# Design review: a minibinder for a LytTR family protein

The target is a LytTR family DNA-binding domain-containing protein from Pediococcus.

Target sequence: MAIESDLVISVPMNELVMLYTVKERPGSVTVIAKNRQAEFPGNLNNLEEKYPNLFRCDKSYLVNLDHVRSFDAQARQLQFNQGLVCKVSFRKARDLTKLLKKHVS

Starting binder sequence: DPLKQQFPGYEIVSAENPQELPLEDDEYGAQEKIRWEARIRNKETGEERPAWVDVYLRHELVGEPGEVPYLNLTNKIILQDPPQ

Backbone model:
Amino acid sequence: MAIESDLVISVPMNELVMLYTVKERPGSVTVIAKNRQAEFPGNLNNLEEKYPNLFRCDKSYLVNLDHVRSFDAQARQLQFNQGLVCKVSFRKARDLTKLLKKHVS
Amino acid sequence: DPLKQQFPGYEIVSAENPQELPLEDDEYGAQEKIRWEARIRNKETGEERPAWVDVYLRHELVGEPGEVPYLNLTNKIILQDPPQ
């Protein structure tokens, strides 16, 4: 016997801050928006391919650059509103510097 | 936890061993299919049994030109008995 259920999460892209995964919850993605948080089953690779406005900081984080307040290049740390922070892998940090000039200037 | 979603008559007690499965033609418009090996509990009797939890994942941008688009994450979750 099969029982079905639906889960729908709808977020305006300008409210989407980041998506991330943790090792303790494999196959689950946490979605952070300005005033809410949700989880859904999935992975970051498919989302990264389809939404080029999202930047892959490392294996675990996909962030919306429109919400970045600052980037500390020495610490490789992005800061967002409301105290949110994200580490950027060494390899991705160079790409990020170029993208932030494009996004801000 | 998205996998702790309630179903009529059952609840998901645990889920493990996620496995990405190939999609058959036109399955719910999904882009990914993930199967979890789960245990479920009958809410009336308290009996637990094994189950497959199949999650069909779809995401899309929706909206009118010139407006802020929405990211829609639509998951169909199917609870079923594993094969004997």
């Amino acid at each position: 016997m099969a029982i079905e259920s639906d889960l729908v999460i709808s977020v305006p892209m300008n409210e989407l801050v980041m998506l991330y995964t943790v090792k303790e919850r494999p196959g689950s993605v946490t979605v952070i928006a300005k005033n809410r948080q949700a989880e859904f089953p999935g992975n970051l690779n498919n989302l990264e391919e389809k939404y080029p406005n999202l930047f892959r900081c490392d294996k675990s984080y996909l962030v919306n650059l429109d919400h970045v307040r600052s980037f500390d290049a020495q610490a490789r740390q992005l800061q967002f509103n409301q105290g949110l922070v994200c580490k950027v892998s060494f390899r991705k940090a160079r790409d990020l510097t170029k993208l932030l000039k494009k996004h801000v200037s | 936890d998205p996998l702790k979603q309630q179903f009529p008559g059952y609840e998901i007690v645990s889920a493990e061993n996620p496995q990405e499965l190939p999609l058959e033609d036109d399955e719910y418009g999904a882009q990914e299919k993930i199967r979890w090996e789960a245990r479920i509990r009958n809410k009336e009797t308290g009996e637990e049994r094994p189950a497959w939890v199949d999650v069909y994942l779809r995401h899309e941008l929706v909206g009118e030109p010139g407006e802020v688009p929405y990211l829609n994450l639509t998951n169909k979750i199917i609870l079923q008995d594993p094969p004997q």

All structures and binding effects described here are computed predictions, not measurements.

## 1. N75Q

N75Q, in binder strand 4, decreases predicted affinity relative to the starting design, which serves as the reference. N75 pairs its backbone with target L7 and rests against target P41. Glutamine keeps the amide but adds a methylene, which may fit this spot poorly. The variant has no reliable pose to confirm this.

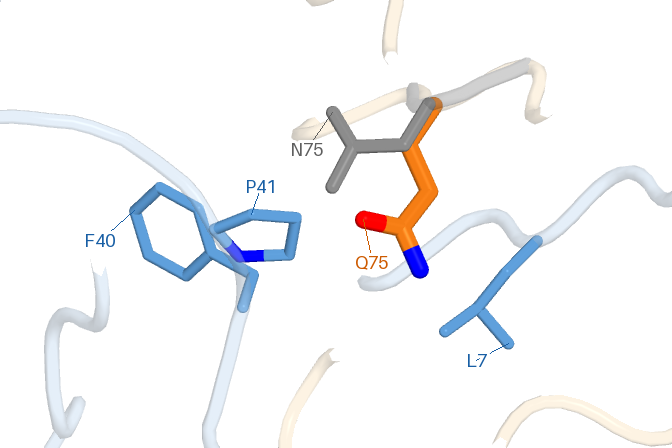
N75Q near target L7, F40 and P41, with the old side chain gray, the new one orange and target residues blue. Dashes in these pictures mark polar contacts in a single prediction; the text follows the consensus of the predictions, so the two can differ.

## 2. L57I

With L57I in strand 3, predicted affinity is about the same and the reference stays. Leucine lies against target G42, whereas isoleucine meets the neighboring P41. Binder P18 also gains contact with target P26. Either branched hydrophobic side chain appears able to cover this surface.

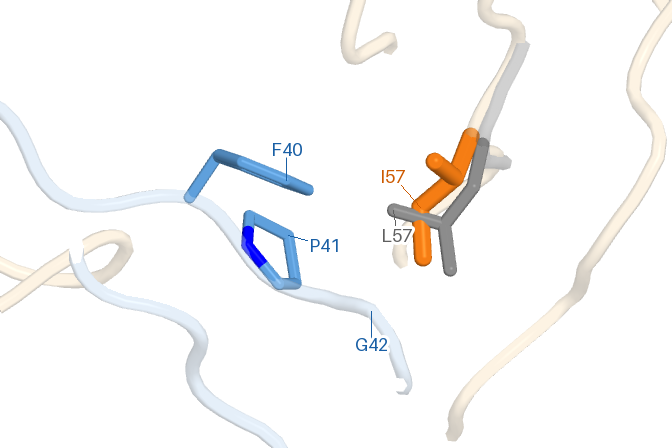
L57I beside target F40, P41 and G42.

## 3. Y70L and L79V

Two strand 4 changes, Y70L and L79V, leave predicted affinity essentially unchanged, and neither is kept. Y70 spans target S10, V11 and P12, while leucine reaches only P12. V79 retains the backbone hydrogen bond to target I3 but loses the packing, and binder W36 loses target P26. These side-chain contacts seem dispensable.

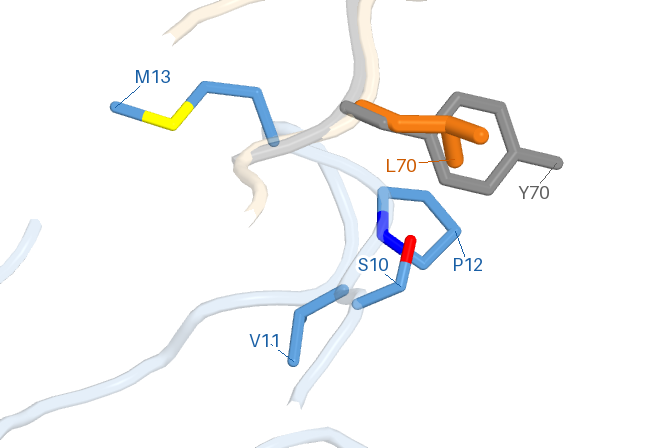
Y70L alongside target S10, V11, P12 and M13.

## 4. H59F

Predicted affinity decreases with H59F in strand 3. H59 hydrogen-bonds to target N46 and Y51 while nestling among N46, L47, K50 and Y51. Phenylalanine offers a ring without the polar nitrogens, so lost hydrogen bonding is a plausible cause, although the variant's placement is uncertain.

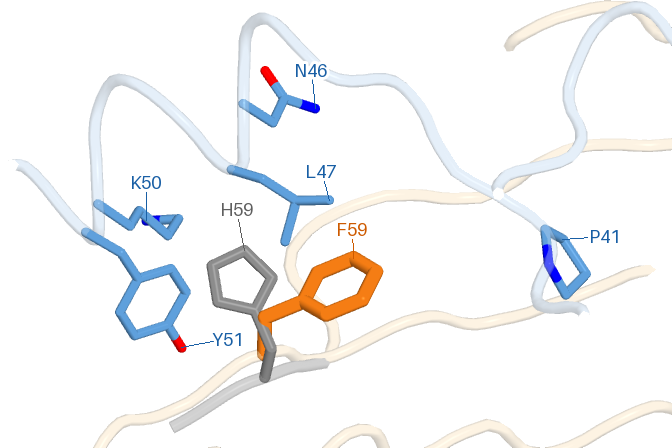
H59F among target P41, N46, L47, K50 and Y51.

## 5. P2F

P2F, in the binder's N-terminal loop, makes little difference to predicted affinity and is not retained. Proline touches target E39, F40 and P41. Phenylalanine touches only P41, while binder Q5 gains contact with target S5. The larger ring seems tolerated without adding useful coverage.

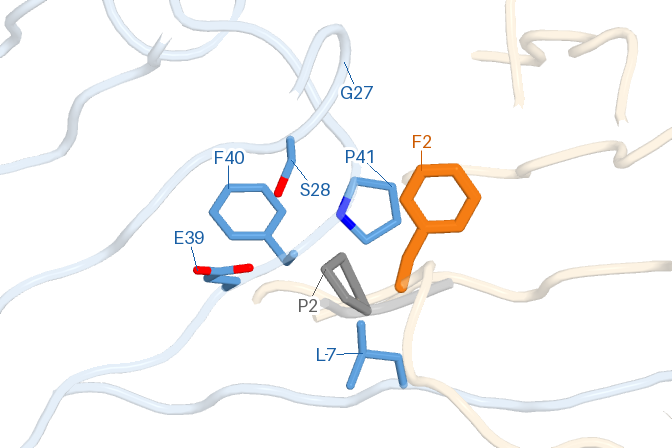
P2F with nearby target residues, including E39, F40 and P41.

## 6. Q5N and H59F

Combining Q5N in the N-terminal loop with H59F decreases predicted affinity sharply. Binder Q5 has no consistent target contact in the reference, while F59 again cannot make histidine's hydrogen bonds. The drop exceeds that of H59F alone, suggesting an added cost from Q5N, but there is no dependable pose and the contacts do not explain it.

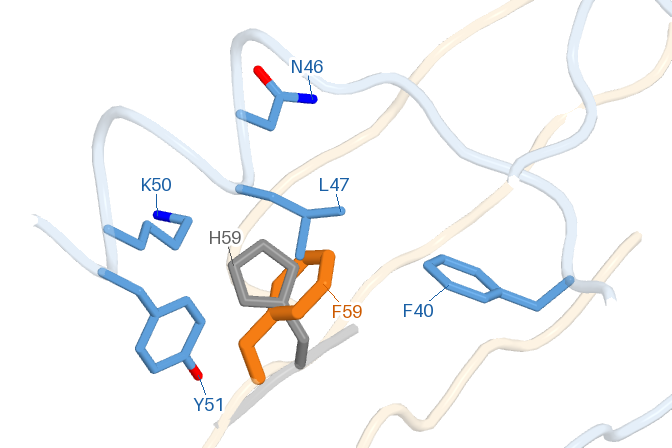
H59F with target F40, N46, L47, K50 and Y51.

## 7. V55I and E60L

V55I and E60L, both in strand 3, bring a large decrease in predicted affinity. V55 sits against target P41, and E60 hydrogen-bonds through its backbone to target Y51. Isoleucine might crowd the proline, or replacing a charge with leucine might disturb the strand. The new contacts are uncertain, and neither change is tested alone.

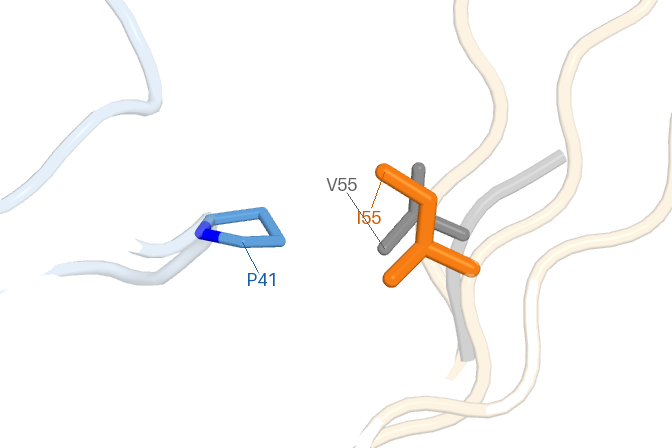
V55I next to target P41.

## 8. L61R and Y70V

Predicted affinity decreases when L61R in strand 3 accompanies Y70V in strand 4. L61 makes hydrophobic contact with target M13 and Y51, a setting likely to suit charged arginine poorly. Valine may also cover less of target S10 to P12 than Y70 does. The variant cannot be placed reliably, and either change could be responsible.

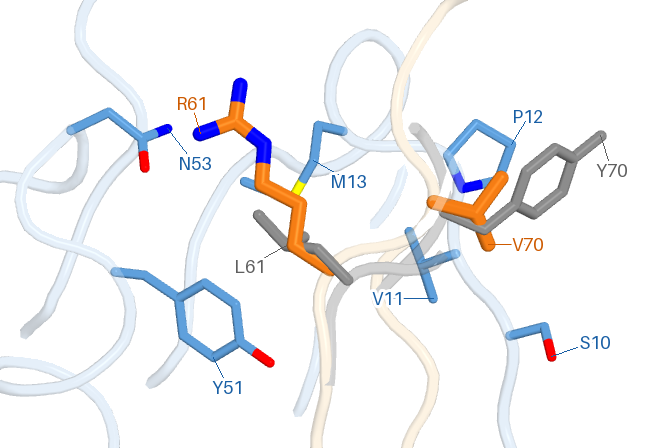
Y70V and L61R with target S10, V11, P12, M13, Y51 and N53.

## 9. Q31K and Y70F

Q31K in strand 2, paired with Y70F in strand 4, decreases predicted affinity. Q31 only grazes target N46 and K50, and a lysine here could repel K50. Y70F keeps the ring that lies along target S10 to P12 but removes its hydroxyl. With two changes and no trustworthy pose, repulsion remains a hypothesis.

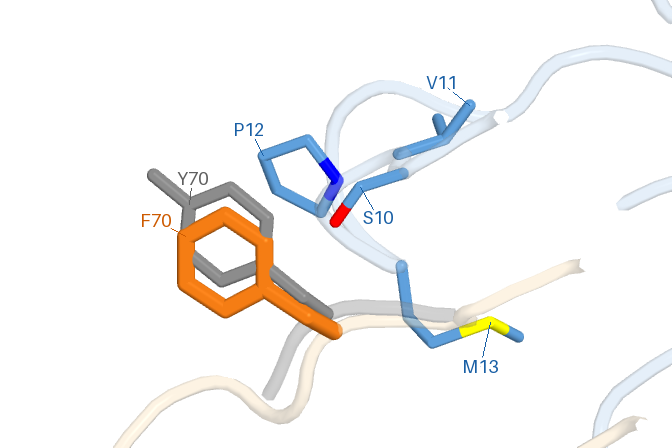
Y70F beside target S10, V11, P12 and M13.

## 10. P2D and L57M

The variant carrying P2D in the N-terminal loop and L57M in strand 3 shows decreased predicted affinity. Aspartate puts a negative charge where proline meets target E39, F40 and P41, possibly repelling E39. Methionine replaces the leucine over target G42 with a more flexible chain. The bound arrangement is unresolved, and the effects cannot be separated.

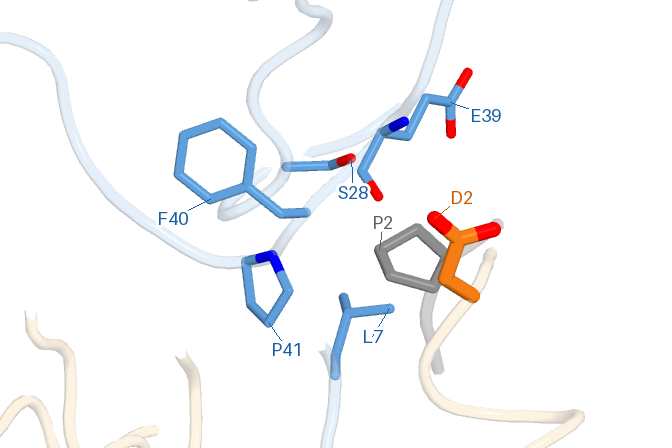
P2D near target L7, S28, E39, F40 and P41.

## 11. N72Y

Predicted affinity holds roughly steady with N72Y in strand 4, so the reference stands. A hydrogen bond to target S10 gives way to ring packing against target V8 and S10, apparently an even trade. Binder Y70 loses its contact with S10, and binder P18 replaces W36 against target P26.

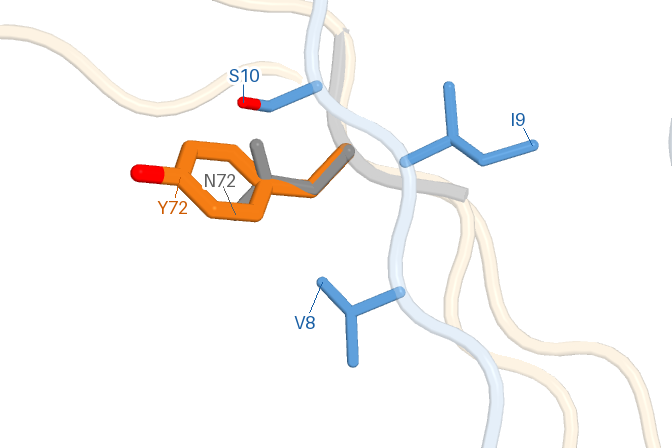
N72Y alongside target V8, I9 and S10.

## 12. H59P and I77A

H59P in strand 3 and I77A in strand 4 together decrease predicted affinity. Proline removes the side chain that bonds to target N46 and Y51, and lacks the backbone NH that strands use for pairing. Alanine could in principle preserve I77's backbone bond to target S5. H59P is thus the likelier cause, though no clear pose emerges.

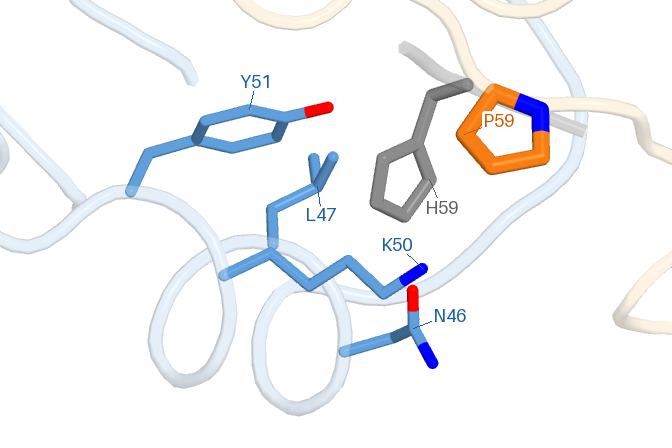
H59P, with the variant overlaid on the reference pose, near target N46, L47, K50 and Y51.

## 13. L71Y and N75S

With L71Y and N75S in strand 4, predicted affinity decreases greatly. L71 and N75 pair with the backbones of target V11 and L7, and touch target Y51 and P41, respectively. Tyrosine may be too bulky and serine too short, but the geometry is uncertain and neither effect is isolated.

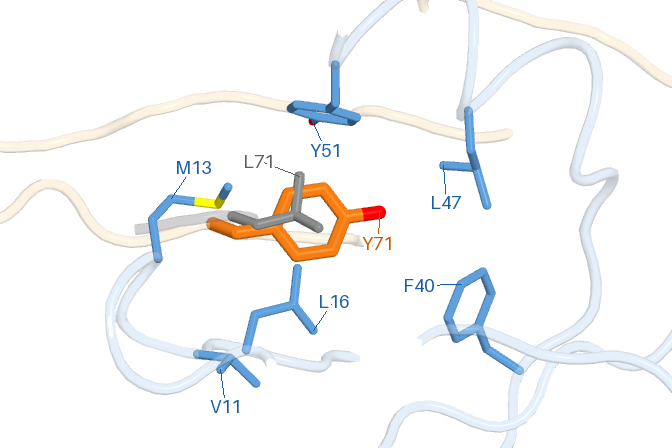
L71Y among target V11, M13, L16, F40, L47 and Y51.

## 14. I34L

I34L in strand 2 increases predicted affinity, and this variant becomes the reference. Isoleucine scarcely reaches target G42, whereas leucine settles against it. Moving the branch point outward may let the side chain approach the backbone that glycine leaves exposed. Binder L57 also gains packing with target F40, and binder K76 with target E4.

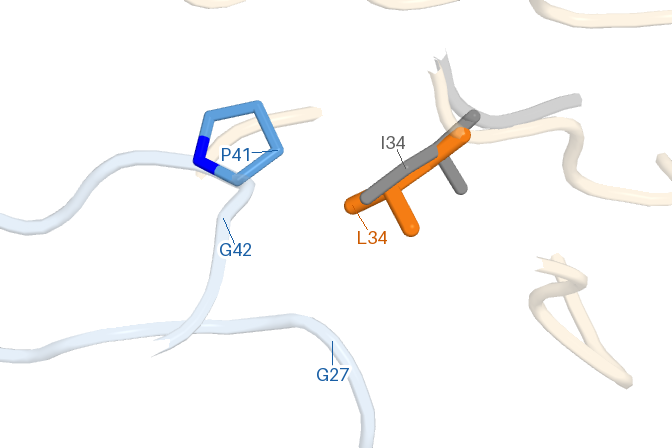
I34L near target G27, P41 and G42.

## 15. Q31E and L73I

Adding Q31E in strand 2 and L73I in strand 4 produces a large increase in predicted affinity, and both join I34L in the reference. Before the change, Q31 has a backbone hydrogen bond to target N46, while E31 instead forms a salt bridge with target K50. I73 keeps the backbone pairing with target I9 and the contact with target F40, and adds packing against I9.

Binder L57 moves from target F40 to P41 and G42, while binder E32 and L34 lose packing with target N46 and G42, respectively. Charge pairing and a closer hydrophobic fit may both contribute, in unknown proportions.

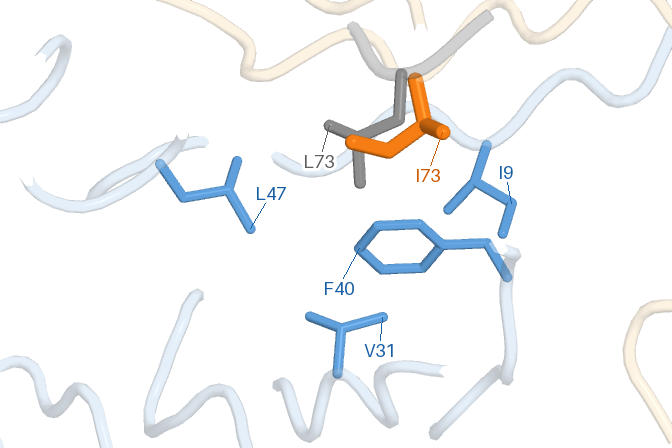
L73I among target I9, V31, F40 and L47.

## 16. E31T

E31T in strand 2 decreases predicted affinity steeply, so E31 stays. Short, neutral threonine only brushes target K50 and cannot form the salt bridge. Binder Y28 also loses its hydrogen bond to target E4. This single change supports a role for glutamate's charge and reach, consistent with the decrease in the variant containing Q31K.

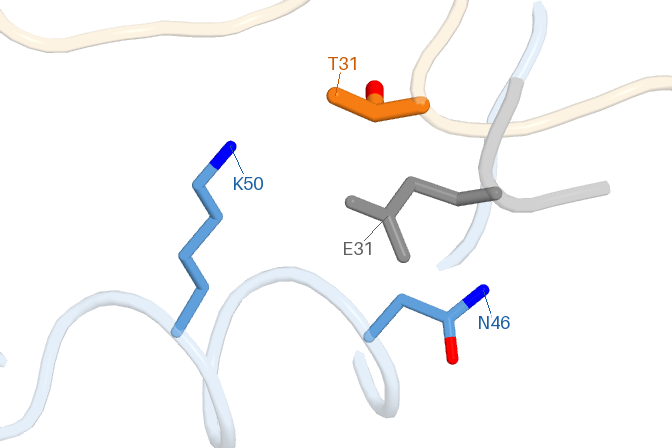
E31T beside target N46 and K50.

## 17. N75Q

On the current reference, N75Q in strand 4 decreases predicted affinity. Glutamine preserves the backbone pairing with target L7 but trades asparagine's hydrogen bond to the target P41 backbone for packing against L7 and F40.

The pose shifts: binder I12 meets target P41, and binder S14 and A15 engage target P26. Meanwhile, binder P2 loses target F40 and P41, and binder F7 loses target I3. Asparagine's length seems better matched to this site.

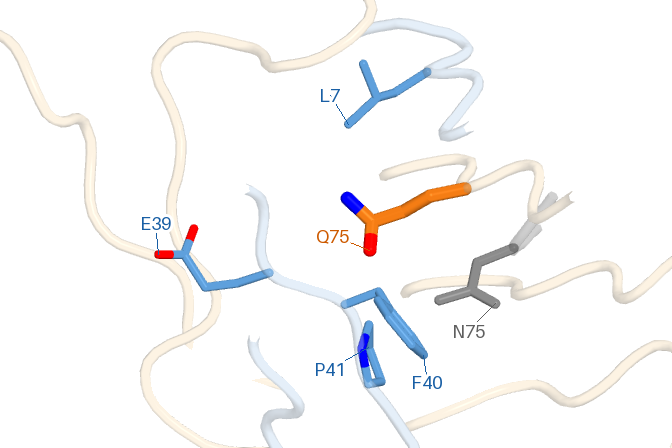
N75Q with target L7, E39, F40 and P41.

## 18. V68I

V68I, in the loop before strand 4, leaves predicted affinity about level and is not adopted. Both side chains rest against target N14, and the extra carbon finds no new partner.

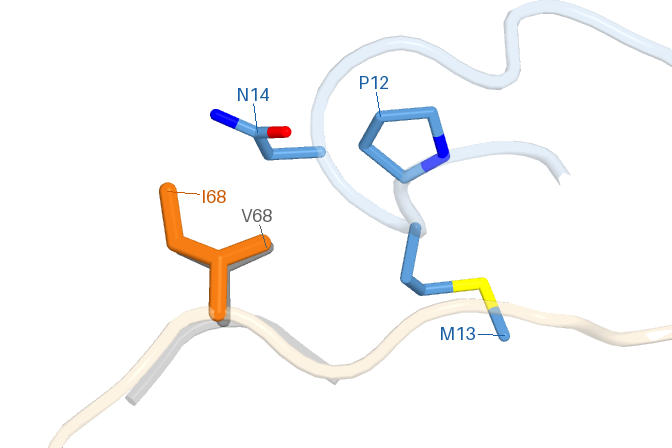
V68I near target P12, M13 and N14.

## What the predictions favor

The best design is variant 15, which carries Q31E, I34L and L73I. Its predicted affinity is far above that of the starting design, and its interface is modelled with confidence.

Final binder sequence: DPLKQQFPGYEIVSAENPQELPLEDDEYGAEEKLRWEARIRNKETGEERPAWVDVYLRHELVGEPGEVPYLNITNKIILQDPPQ

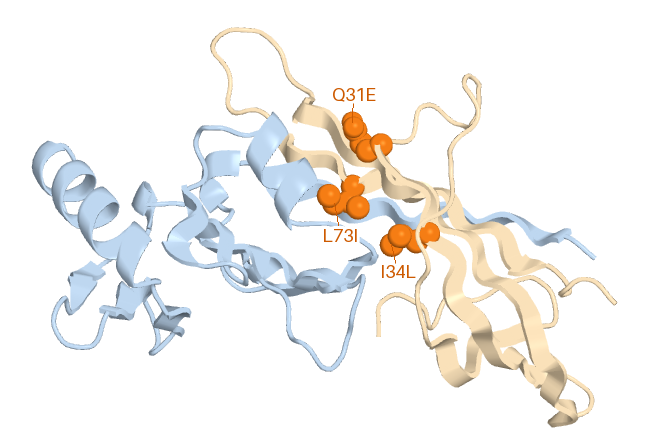
The final complex, with the target pale blue, the binder pale orange and side chains that differ from the start as orange spheres.

The predictions favor a binder that pairs along the target's N-terminal strand. Binder P69, L71, I73, N75, I77, L79 and D81 form a ladder of backbone hydrogen bonds running from target M13 to M1. Beside it, binder K76 makes salt bridges with target E4 and D6.

The favored polar side chains are glutamate at binder position 31 facing target K50, histidine at 59 against target L47, K50 and Y51, and asparagine at 75 reaching the target P41 backbone. Aliphatic residues supply much of the packing: binder V55 and L57 around target P41, L61 and L71 at target Y51, and I73 at target I9 and F40. Leucine is favored over isoleucine at 34, although its contact with target G42 does not persist in the final model.

Single changes argue against threonine at binder position 31, phenylalanine at 59 and glutamine at 75. Paired changes cast less certain doubt on lysine at 31, proline at 59, charges at 2 or 61, and extra bulk at 55 or 71. Binder positions 2, 57, 68, 70, 72 and 79 each tolerate at least one hydrophobic or aromatic alternative, without a clear gain in predicted affinity.